The starting design is a nanobody, a single antibody domain of 115 residues. Its target is a DUF7673 domain-containing protein from Methylomonas. Every structure and every outcome described here is computed; none has been measured in a laboratory. Residues are numbered straight along each chain, not by an antibody scheme.

Target sequence: MERFFRQIAEQDAERQTVTTVGLPALTRLAAVAERDTGQAGTVRAFLLSLYNGYRFPFNLTKLRGLDKALFDDCLAVLALDARATAKEIHHYLDNGDECFQRWAQGGAE

Starting binder sequence: QVQLQESGGGLVQAGGSLRLSCAASGSISSDYALTWYRQAPGKQREWVATMSSSGFRTYASSVEGRFTLSRDNAKNTVYLQMNSLKPEDTAVYYCNLFTSGVQYWGQGTQVTVSS

A model of the two together, with the target as the first chain:
Amino acid sequence: MERFFRQIAEQDAERQTVTTVGLPALTRLAAVAERDTGQAGTVRAFLLSLYNGYRFPFNLTKLRGLDKALFDDCLAVLALDARATAKEIHHYLDNGDECFQRWAQGGAE
Amino acid sequence: QVQLQESGGGLVQAGGSLRLSCAASGSISSDYALTWYRQAPGKQREWVATMSSSGFRTYASSVEGRFTLSRDNAKNTVYLQMNSLKPEDTAVYYCNLFTSGVQYWGQGTQVTVSS
């Protein structure tokens, strides 16, 4: 295999891996963001910051308050959005426009 | 503890359909995600589709448009409707439940699509 084609194949495999981990993680975080208690506020704020960072700035140190599983999901979603960008973050979810608008309207912390 | 029971696998001709079920029992919090994975012989396990407790659904590009997730809340069961099956869909299908930071796995159900 020529070096150029090997590099393309490796980049495609990496993007596929990031997507395969990131989409289920996004789906899990979205379920958490719908709740009113616990760590939901941090997860919701994190997702909104990927949706619109100017309107919803996010203090990264808030991630210290998440359980490990939720923290790992936030990292996976960040990688999905930054390393394998195919859509705006809310467009991966079938009701994403509606749910992000709902979270944005309740954006008081 | 949560227990998962998969069913609905079998042998089907290409172009056919199957419906997989994953029934969950035990203590499940109100926030969860149920994921289908599949693994063909000699290949890495592949994510197929995920449904959240809120009804959000995501699909791998290889199955989008052909596979559909649905849920029966009364039975605590998530279904994977698999249409337009191809030989490439042949694999053991596993359900995975993520709830309260913990993952639970089913034992798998074999799906075989003949050409």

How does the binder sit? It lies across target helices, with its second loop, CDR2, doing much of the work. Binder Phe56 rests among target Ala30, Glu34, Leu93 and Cys99. Nearby, Thr50 touches Pro24 and Thr27, and Thr58 hydrogen-bonds to Thr27. Trp47, from the framework, covers Thr20, Leu23 and Pro24. Two salt bridges lie further out: binder Asp31 with target Arg35, and binder Arg57 with target Asp94. From CDR3, Phe98 leans on Arg28 and Ala69.

Each variant below is compared with the reference, meaning the best design so far.

## Asp31, Ser52 and Phe98

Does putting tryptophan in place of Asp31, glutamine in place of Ser52 and arginine in place of Phe98 strengthen or weaken the predicted complex? In the reference, Asp31 pairs with target Arg35, Ser52 touches Thr27, and Phe98 lies against Arg28 and Ala69.

It weakens it, by a wide margin in the prediction, and the reference stays. The model finds no reliable placement for the new side chains. One possible factor is charge: the variant removes a negative residue near Arg35 and adds a positive one near Arg28. The three edits came together, so none can be singled out.

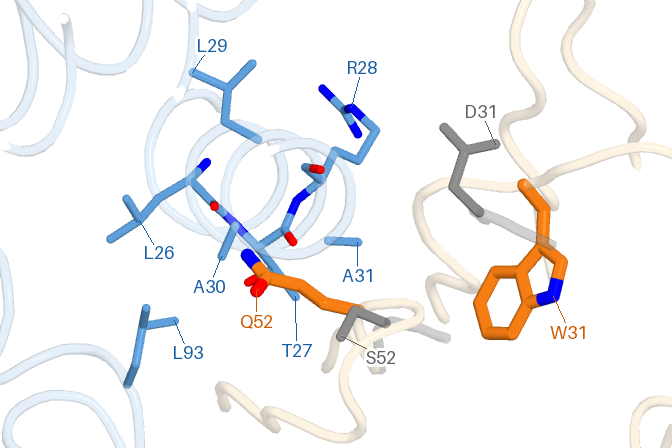
With old side chains gray, new ones orange and target residues blue, tryptophan in place of Asp31 and glutamine in place of Ser52 are laid onto the earlier pose near target Thr27, Arg28 and Ala31. Dashes in these pictures mark polar contacts in a single prediction; the text follows the consensus of the predictions, so the two can differ.

## Ser52, Ser53 and Thr58

What's the likely effect of tryptophan in place of Ser52, isoleucine in place of Ser53 and serine in place of Thr58? All three sit in CDR2. Ser52 touches target Thr27, Ser53 only grazes Ala31, and Thr58 hydrogen-bonds to Thr27.

Likely a large loss in predicted binding, so the reference is unchanged. Again no trustworthy pose emerges. Two small polar residues have become bulky and hydrophobic, which may crowd this close-fitting loop, but the trial cannot separate their effects from that of the edit at Thr58.

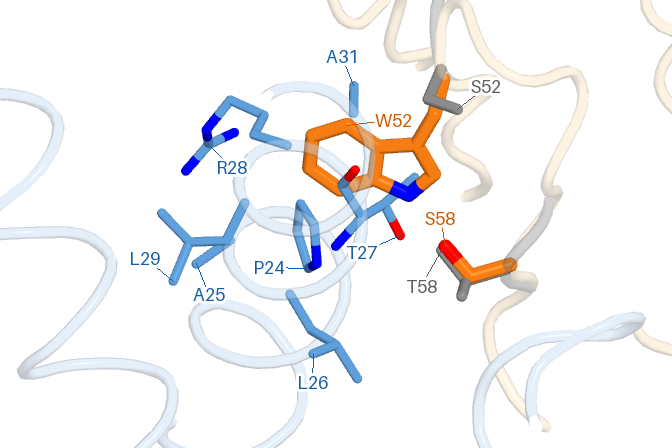
Tryptophan in place of Ser52 and serine in place of Thr58, laid onto the earlier pose, are shown with target Pro24, Thr27 and Ala31.

## Ser30

Should we expect leucine in place of Ser30 to leave predicted binding intact, or change it? Ser30 is in CDR1, at the edge of the interface, with only a glancing contact to target Arg35.

Leave it intact: the variant is predicted to be about equal, and the reference is kept. Leu30 makes no lasting contact with the target. The likely reason is simple: little was at stake here, and the larger side chain finds nothing to hold.

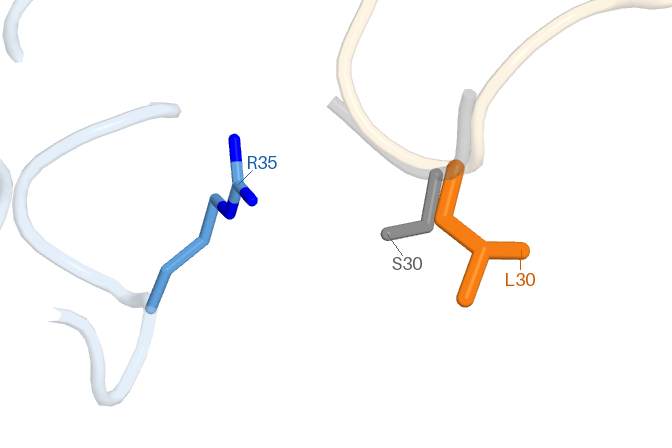
Leucine in place of Ser30 is shown near target Arg35.

## Asp31 alone

The claim: with glutamine in place of Asp31, the variant is predicted to bind better than the reference. Agree or disagree? Asp31 holds a salt bridge with target Arg35, and glutamine carries no charge.

Agree, the prediction favors it, and this variant becomes the new reference. Gln31 still lies against Arg35, but the salt bridge is gone. The listed contacts do not explain why losing it should help. They show only that a polar, uncharged side chain can keep company with this arginine.

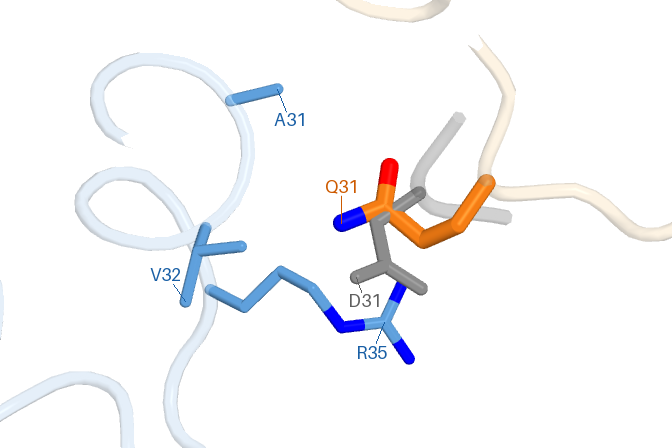
Glutamine in place of Asp31 is shown beside target Ala31, Val32 and Arg35.

## Ala33

True or false: isoleucine in place of Ala33 would cost the binder some of its predicted binding? Ala33, in CDR1, is a small residue resting against target Arg28.

True, and the predicted loss is large; the reference stands. Ile33 has no dependable placement in the model. Isoleucine is much bulkier than alanine, so a lack of room beside Arg28 is a reasonable inference.

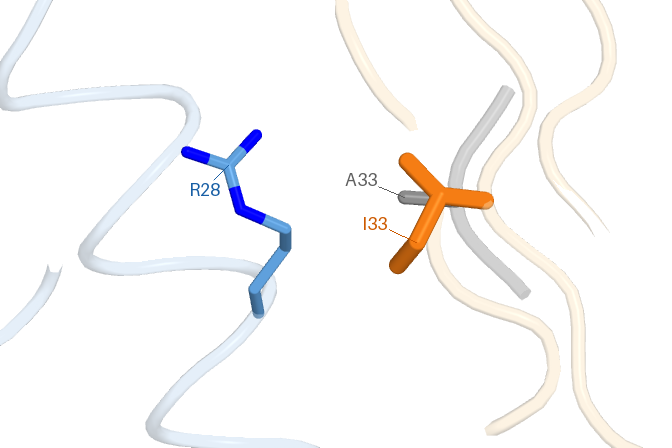
Isoleucine in place of Ala33 is shown against target Arg28.

## Ser54

How would you categorise methionine in place of Ser54: affinity-enhancing, affinity-reducing or affinity-neutral, as predicted? Ser54 is a short polar residue in CDR2, touching target Ala31.

Affinity-reducing, and strongly so in the prediction. The reference does not change. No settled pose is found for Met54. Its long, hydrophobic side chain probably suits this spot less well than a compact polar one.

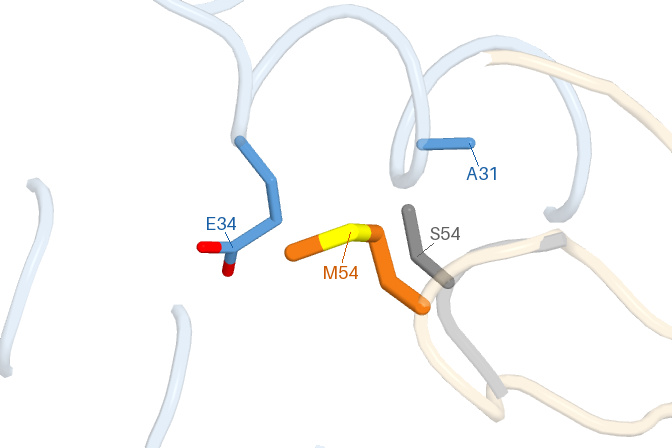
Methionine in place of Ser54 is shown near target Ala31 and Glu34.

## Ser54, Arg57 and Phe98

Does the trio of asparagine in place of Ser54, lysine in place of Arg57 and tyrosine in place of Phe98 strengthen or weaken the predicted complex? Ser54 touches target Ala31, Arg57 forms a salt bridge with Asp94, and Phe98 lies against Arg28.

It strengthens it, with a large predicted gain, and the variant becomes the new reference. Asn54's side chain now hydrogen-bonds to the backbone of Ala31 while still touching that residue. Lys57 gives up the salt bridge but makes a backbone-to-backbone hydrogen bond with Asp94. Tyr98 stays on Arg28. Elsewhere, Gln31 gains a hydrogen bond to Arg35, Tyr37 meets Thr20 and Thr58 meets Tyr92, while Ser52 loses its packing on Thr27. The added polar contacts may help, but the gain belongs to the trio, not to any one member.

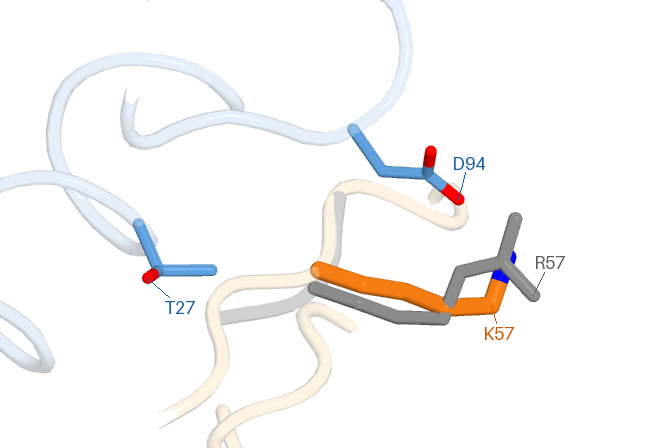
Lysine in place of Arg57 is shown with target Thr27 and Asp94.

## Thr50

What's the likely effect of isoleucine in place of Thr50? This CDR2 residue sits against target Pro24 and Thr27.

Likely a large loss in predicted binding; the reference stays. Yet Ile50 keeps both contacts and adds Arg28. The losses are elsewhere: Tyr37 leaves Thr20, and Thr58 leaves Tyr92. Perhaps the bulkier side chain disturbs its neighbours. More contact at one position need not mean a better predicted complex.

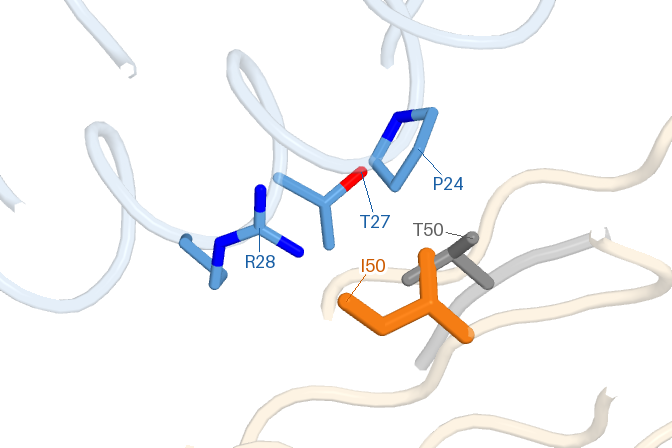
Isoleucine in place of Thr50 is shown with target Pro24, Thr27 and Arg28.

## Phe56

Should we expect lysine in place of Phe56 to leave predicted binding intact, or change it? Phe56 now touches target Ala30, Ala31, Glu34, Leu93, Cys99 and Trp103.

Change it, much for the worse, according to the prediction. The reference is retained, and Lys56 has no reliable pose. A charged side chain is likely a poor substitute for an aromatic ring in these largely hydrophobic surroundings, even with Glu34 close by.

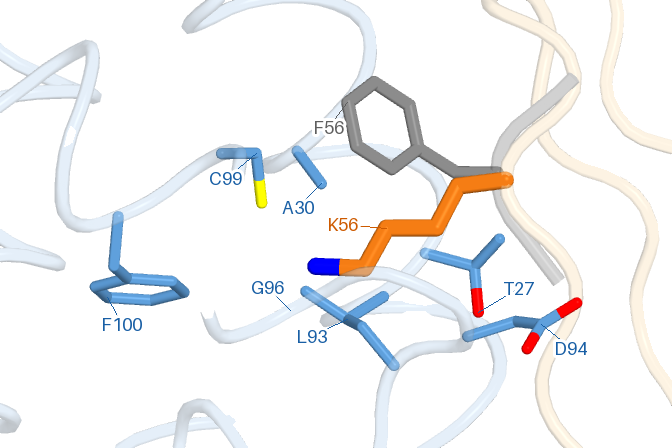
Lysine in place of Phe56, laid onto the earlier pose, is shown near target Ala30, Leu93 and Cys99.

## Thr50, made smaller

The claim: serine in place of Thr50 is predicted to give a better binder than the reference. Agree or disagree? Serine keeps the hydroxyl but drops a methyl group, and Thr50 touches Pro24 and Thr27.

Disagree; it is predicted to bind far worse, and the reference holds. Ser50 reaches only Thr27. Asn54 shifts its hydrogen bond from the backbone of Ala31 to that of Ala30 and adds one to Glu34, while Ala33 meets Thr27. Gln31 loses its hydrogen bond to Arg35, and Tyr37 loses Thr20. The missing methyl probably accounts for the lost contact with Pro24.

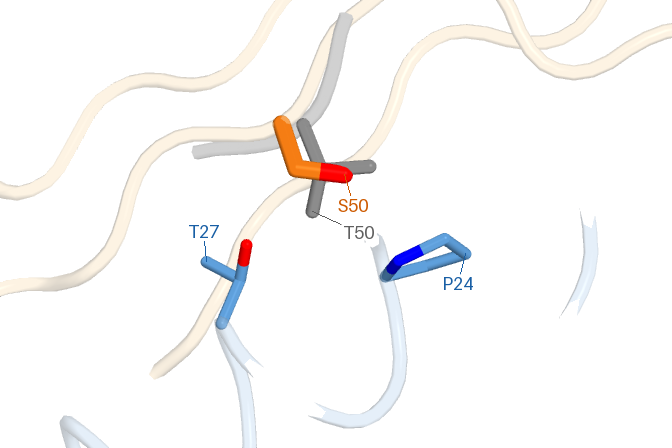
Serine in place of Thr50 is shown with target Pro24 and Thr27.

## Ser52, Phe56 and Tyr98

True or false: valine in place of Ser52, leucine in place of Phe56 and phenylalanine in place of Tyr98 would together cost predicted binding? Ser52 lightly brushes target Thr27 and Ala31, Phe56 fills its broad hydrophobic site, and Tyr98 rests on Arg28.

True, and the predicted cost is large. The reference is unchanged. None of the three new side chains has a dependable placement, so the contacts offer no explanation, and the trial alone cannot say which edit matters most.

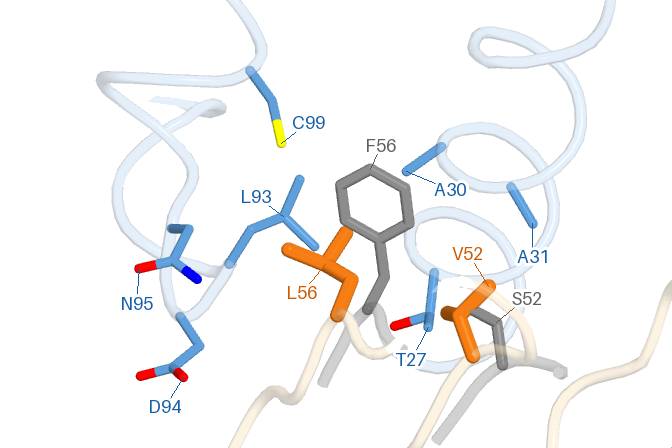
Leucine in place of Phe56 and valine in place of Ser52 are shown near target Thr27, Ala31, Leu93 and Cys99.

## Phe56 alone

How would you categorise leucine in place of Phe56, tested by itself: affinity-enhancing, affinity-reducing or affinity-neutral, as predicted? Leucine is still hydrophobic, but it lacks the ring that spans Ala30, Ala31, Glu34, Leu93, Cys99 and Trp103.

Affinity-reducing, again by a large predicted margin; the reference remains. Leu56 keeps only Ala30 and Cys99, and Thr58 loses Tyr92. The smaller side chain likely covers too little of the site. Being hydrophobic is not enough here.

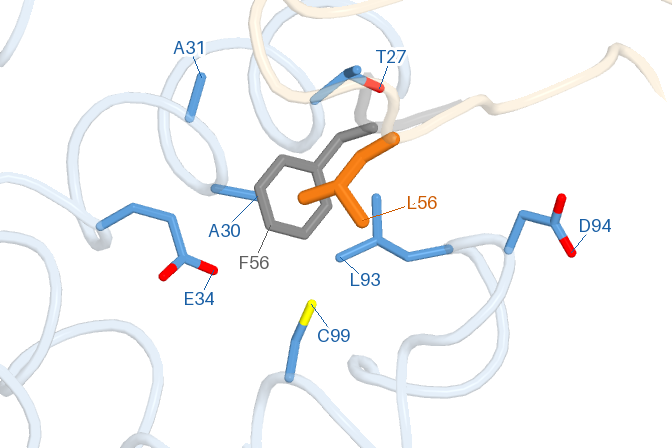
Leucine in place of Phe56 is shown with target Ala30, Glu34, Leu93 and Cys99.

## Tyr59

Does arginine in place of Tyr59 strengthen or weaken the predicted complex? Tyr59 is at the end of CDR2 and has no lasting contact with the target.

It strengthens it, a plain predicted gain, and this variant becomes the new reference. Arg59 forms a salt bridge with target Asp94, and Thr58 now also touches Leu23. Opposite charges offer a likely reason: a position that contributed no steady contact now has a partner.

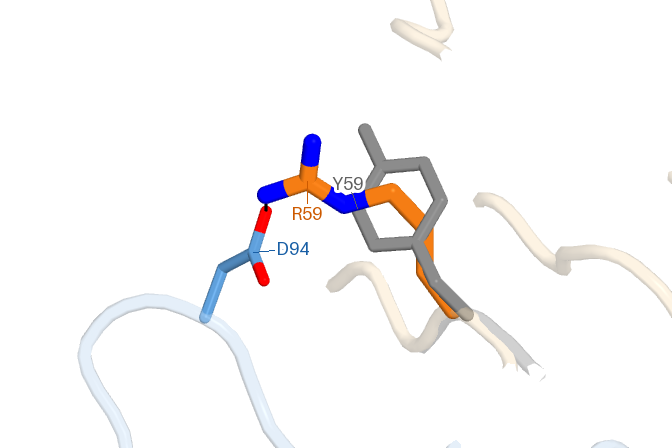
Arginine in place of Tyr59 is shown with target Asp94.

## Ser52, Phe56 and Tyr98, with threonine

What's the likely effect of threonine in place of Ser52, leucine in place of Phe56 and phenylalanine in place of Tyr98? Ser52 still only skims Thr27 and Ala31, Phe56 touches Ala30, Ala31, Glu34, Cys99 and Trp103, and Tyr98 lies on Arg28.

Likely a plain loss in predicted binding, so the reference stays. Thr52 makes firmer contact with Thr27 and Ala31, and Phe98 adds Ala69 to Arg28. But Leu56 keeps only Ala30 and Ala31, Lys57 no longer packs against Asp94, and Thr58 trades Leu23 and Tyr92 for Thr27. Reduced coverage by Leu56 is a likely contributor, given its predicted loss when tested alone; the other two edits remain unresolved.

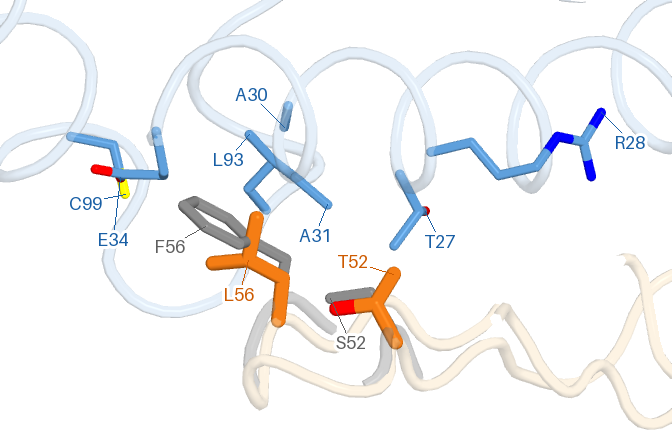
Leucine in place of Phe56 and threonine in place of Ser52 are shown near target Thr27, Ala30, Ala31 and Cys99.

## Gln31

Should we expect aspartate in place of Gln31 to leave predicted binding intact, or change it? Gln31 both touches target Arg35 and hydrogen-bonds to it.

Leave it intact: the prediction is about equal, and the reference is kept. Asp31 still touches Arg35 and exchanges the hydrogen bond for a salt bridge. The two interactions probably compensate for one another. The earlier predicted advantage of glutamine, then, does not show in this later design.

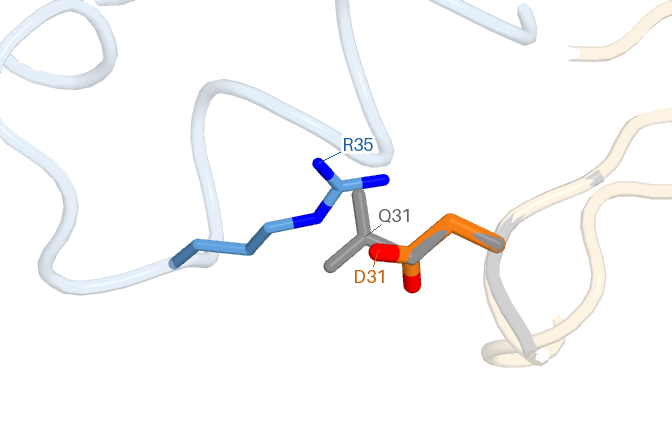
Aspartate in place of Gln31 is shown with target Arg35.

## Thr58

The claim: valine in place of Thr58 is predicted to bind better than the reference. Agree or disagree? Thr58 touches target Leu23, Tyr92 and Leu93, and hydrogen-bonds to Thr27. Valine is similar in size but has no hydroxyl.

Disagree; it is predicted to bind far worse, and the reference stands. Val58 keeps all three packing contacts but loses the hydrogen bond. Tyr37 also leaves Thr20, and Gln44 loses its hydrogen bond to Thr17. The missing hydroxyl is a likely part of the reason.

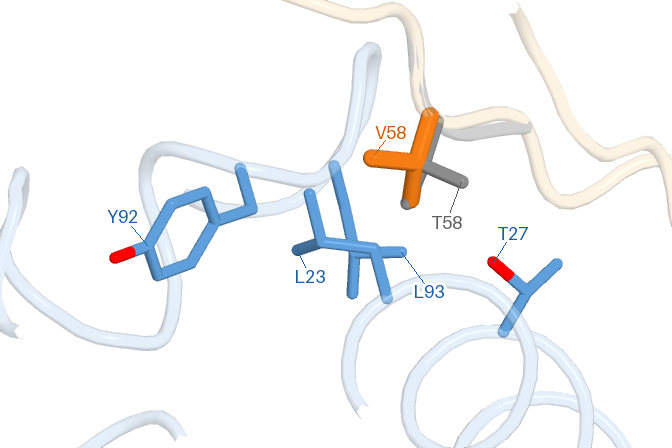
Valine in place of Thr58 is shown with target Leu23, Thr27, Tyr92 and Leu93.

## The best design

The overall best is the variant with arginine at position 59, which also carries Gln31, Asn54, Lys57 and Tyr98. It is predicted to bind far better than the starting design.

Final binder sequence: QVQLQESGGGLVQAGGSLRLSCAASGSISSQYALTWYRQAPGKQREWVATMSSNGFKTRASSVEGRFTLSRDNAKNTVYLQMNSLKPEDTAVYYCNLYTSGVQYWGQGTQVTVSS

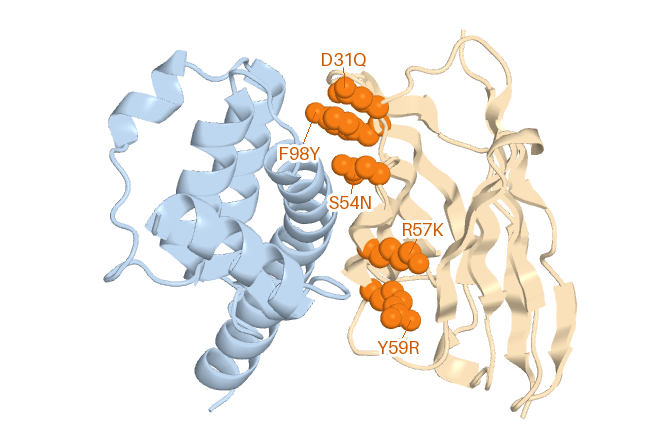
The whole final complex has the target in pale blue, the binder in pale orange, and the side chains that differ from the start as orange spheres.

## What this target wants from a binder

The predictions favor a large aromatic side chain at binder position 56, set among target Ala30, Ala31, Glu34, Cys99 and Trp103. Lysine and leucine both do badly there when tested alone. Threonine is favored at 50, where both isoleucine and serine lose heavily, and at 58, where it combines packing with a hydrogen bond to Thr27. Position 33 favors a small residue beside Arg28; isoleucine is predicted to be costly.

Near target Asp94, a positive charge at 59 is favored. Near Arg35, position 31 accepts glutamine or aspartate, with the preference depending on the rest of the design. At 54, methionine is disfavored; asparagine looks promising, but its support comes from a joint trial, as does that for lysine at 57 and tyrosine at 98. Position 52 was never tested alone, so its needs stay open, while position 30 appears to matter little.

The predictions advise against bulk where the fit is close, against charge in the hydrophobic site around Phe56, and against judging an edit only by the contacts it adds.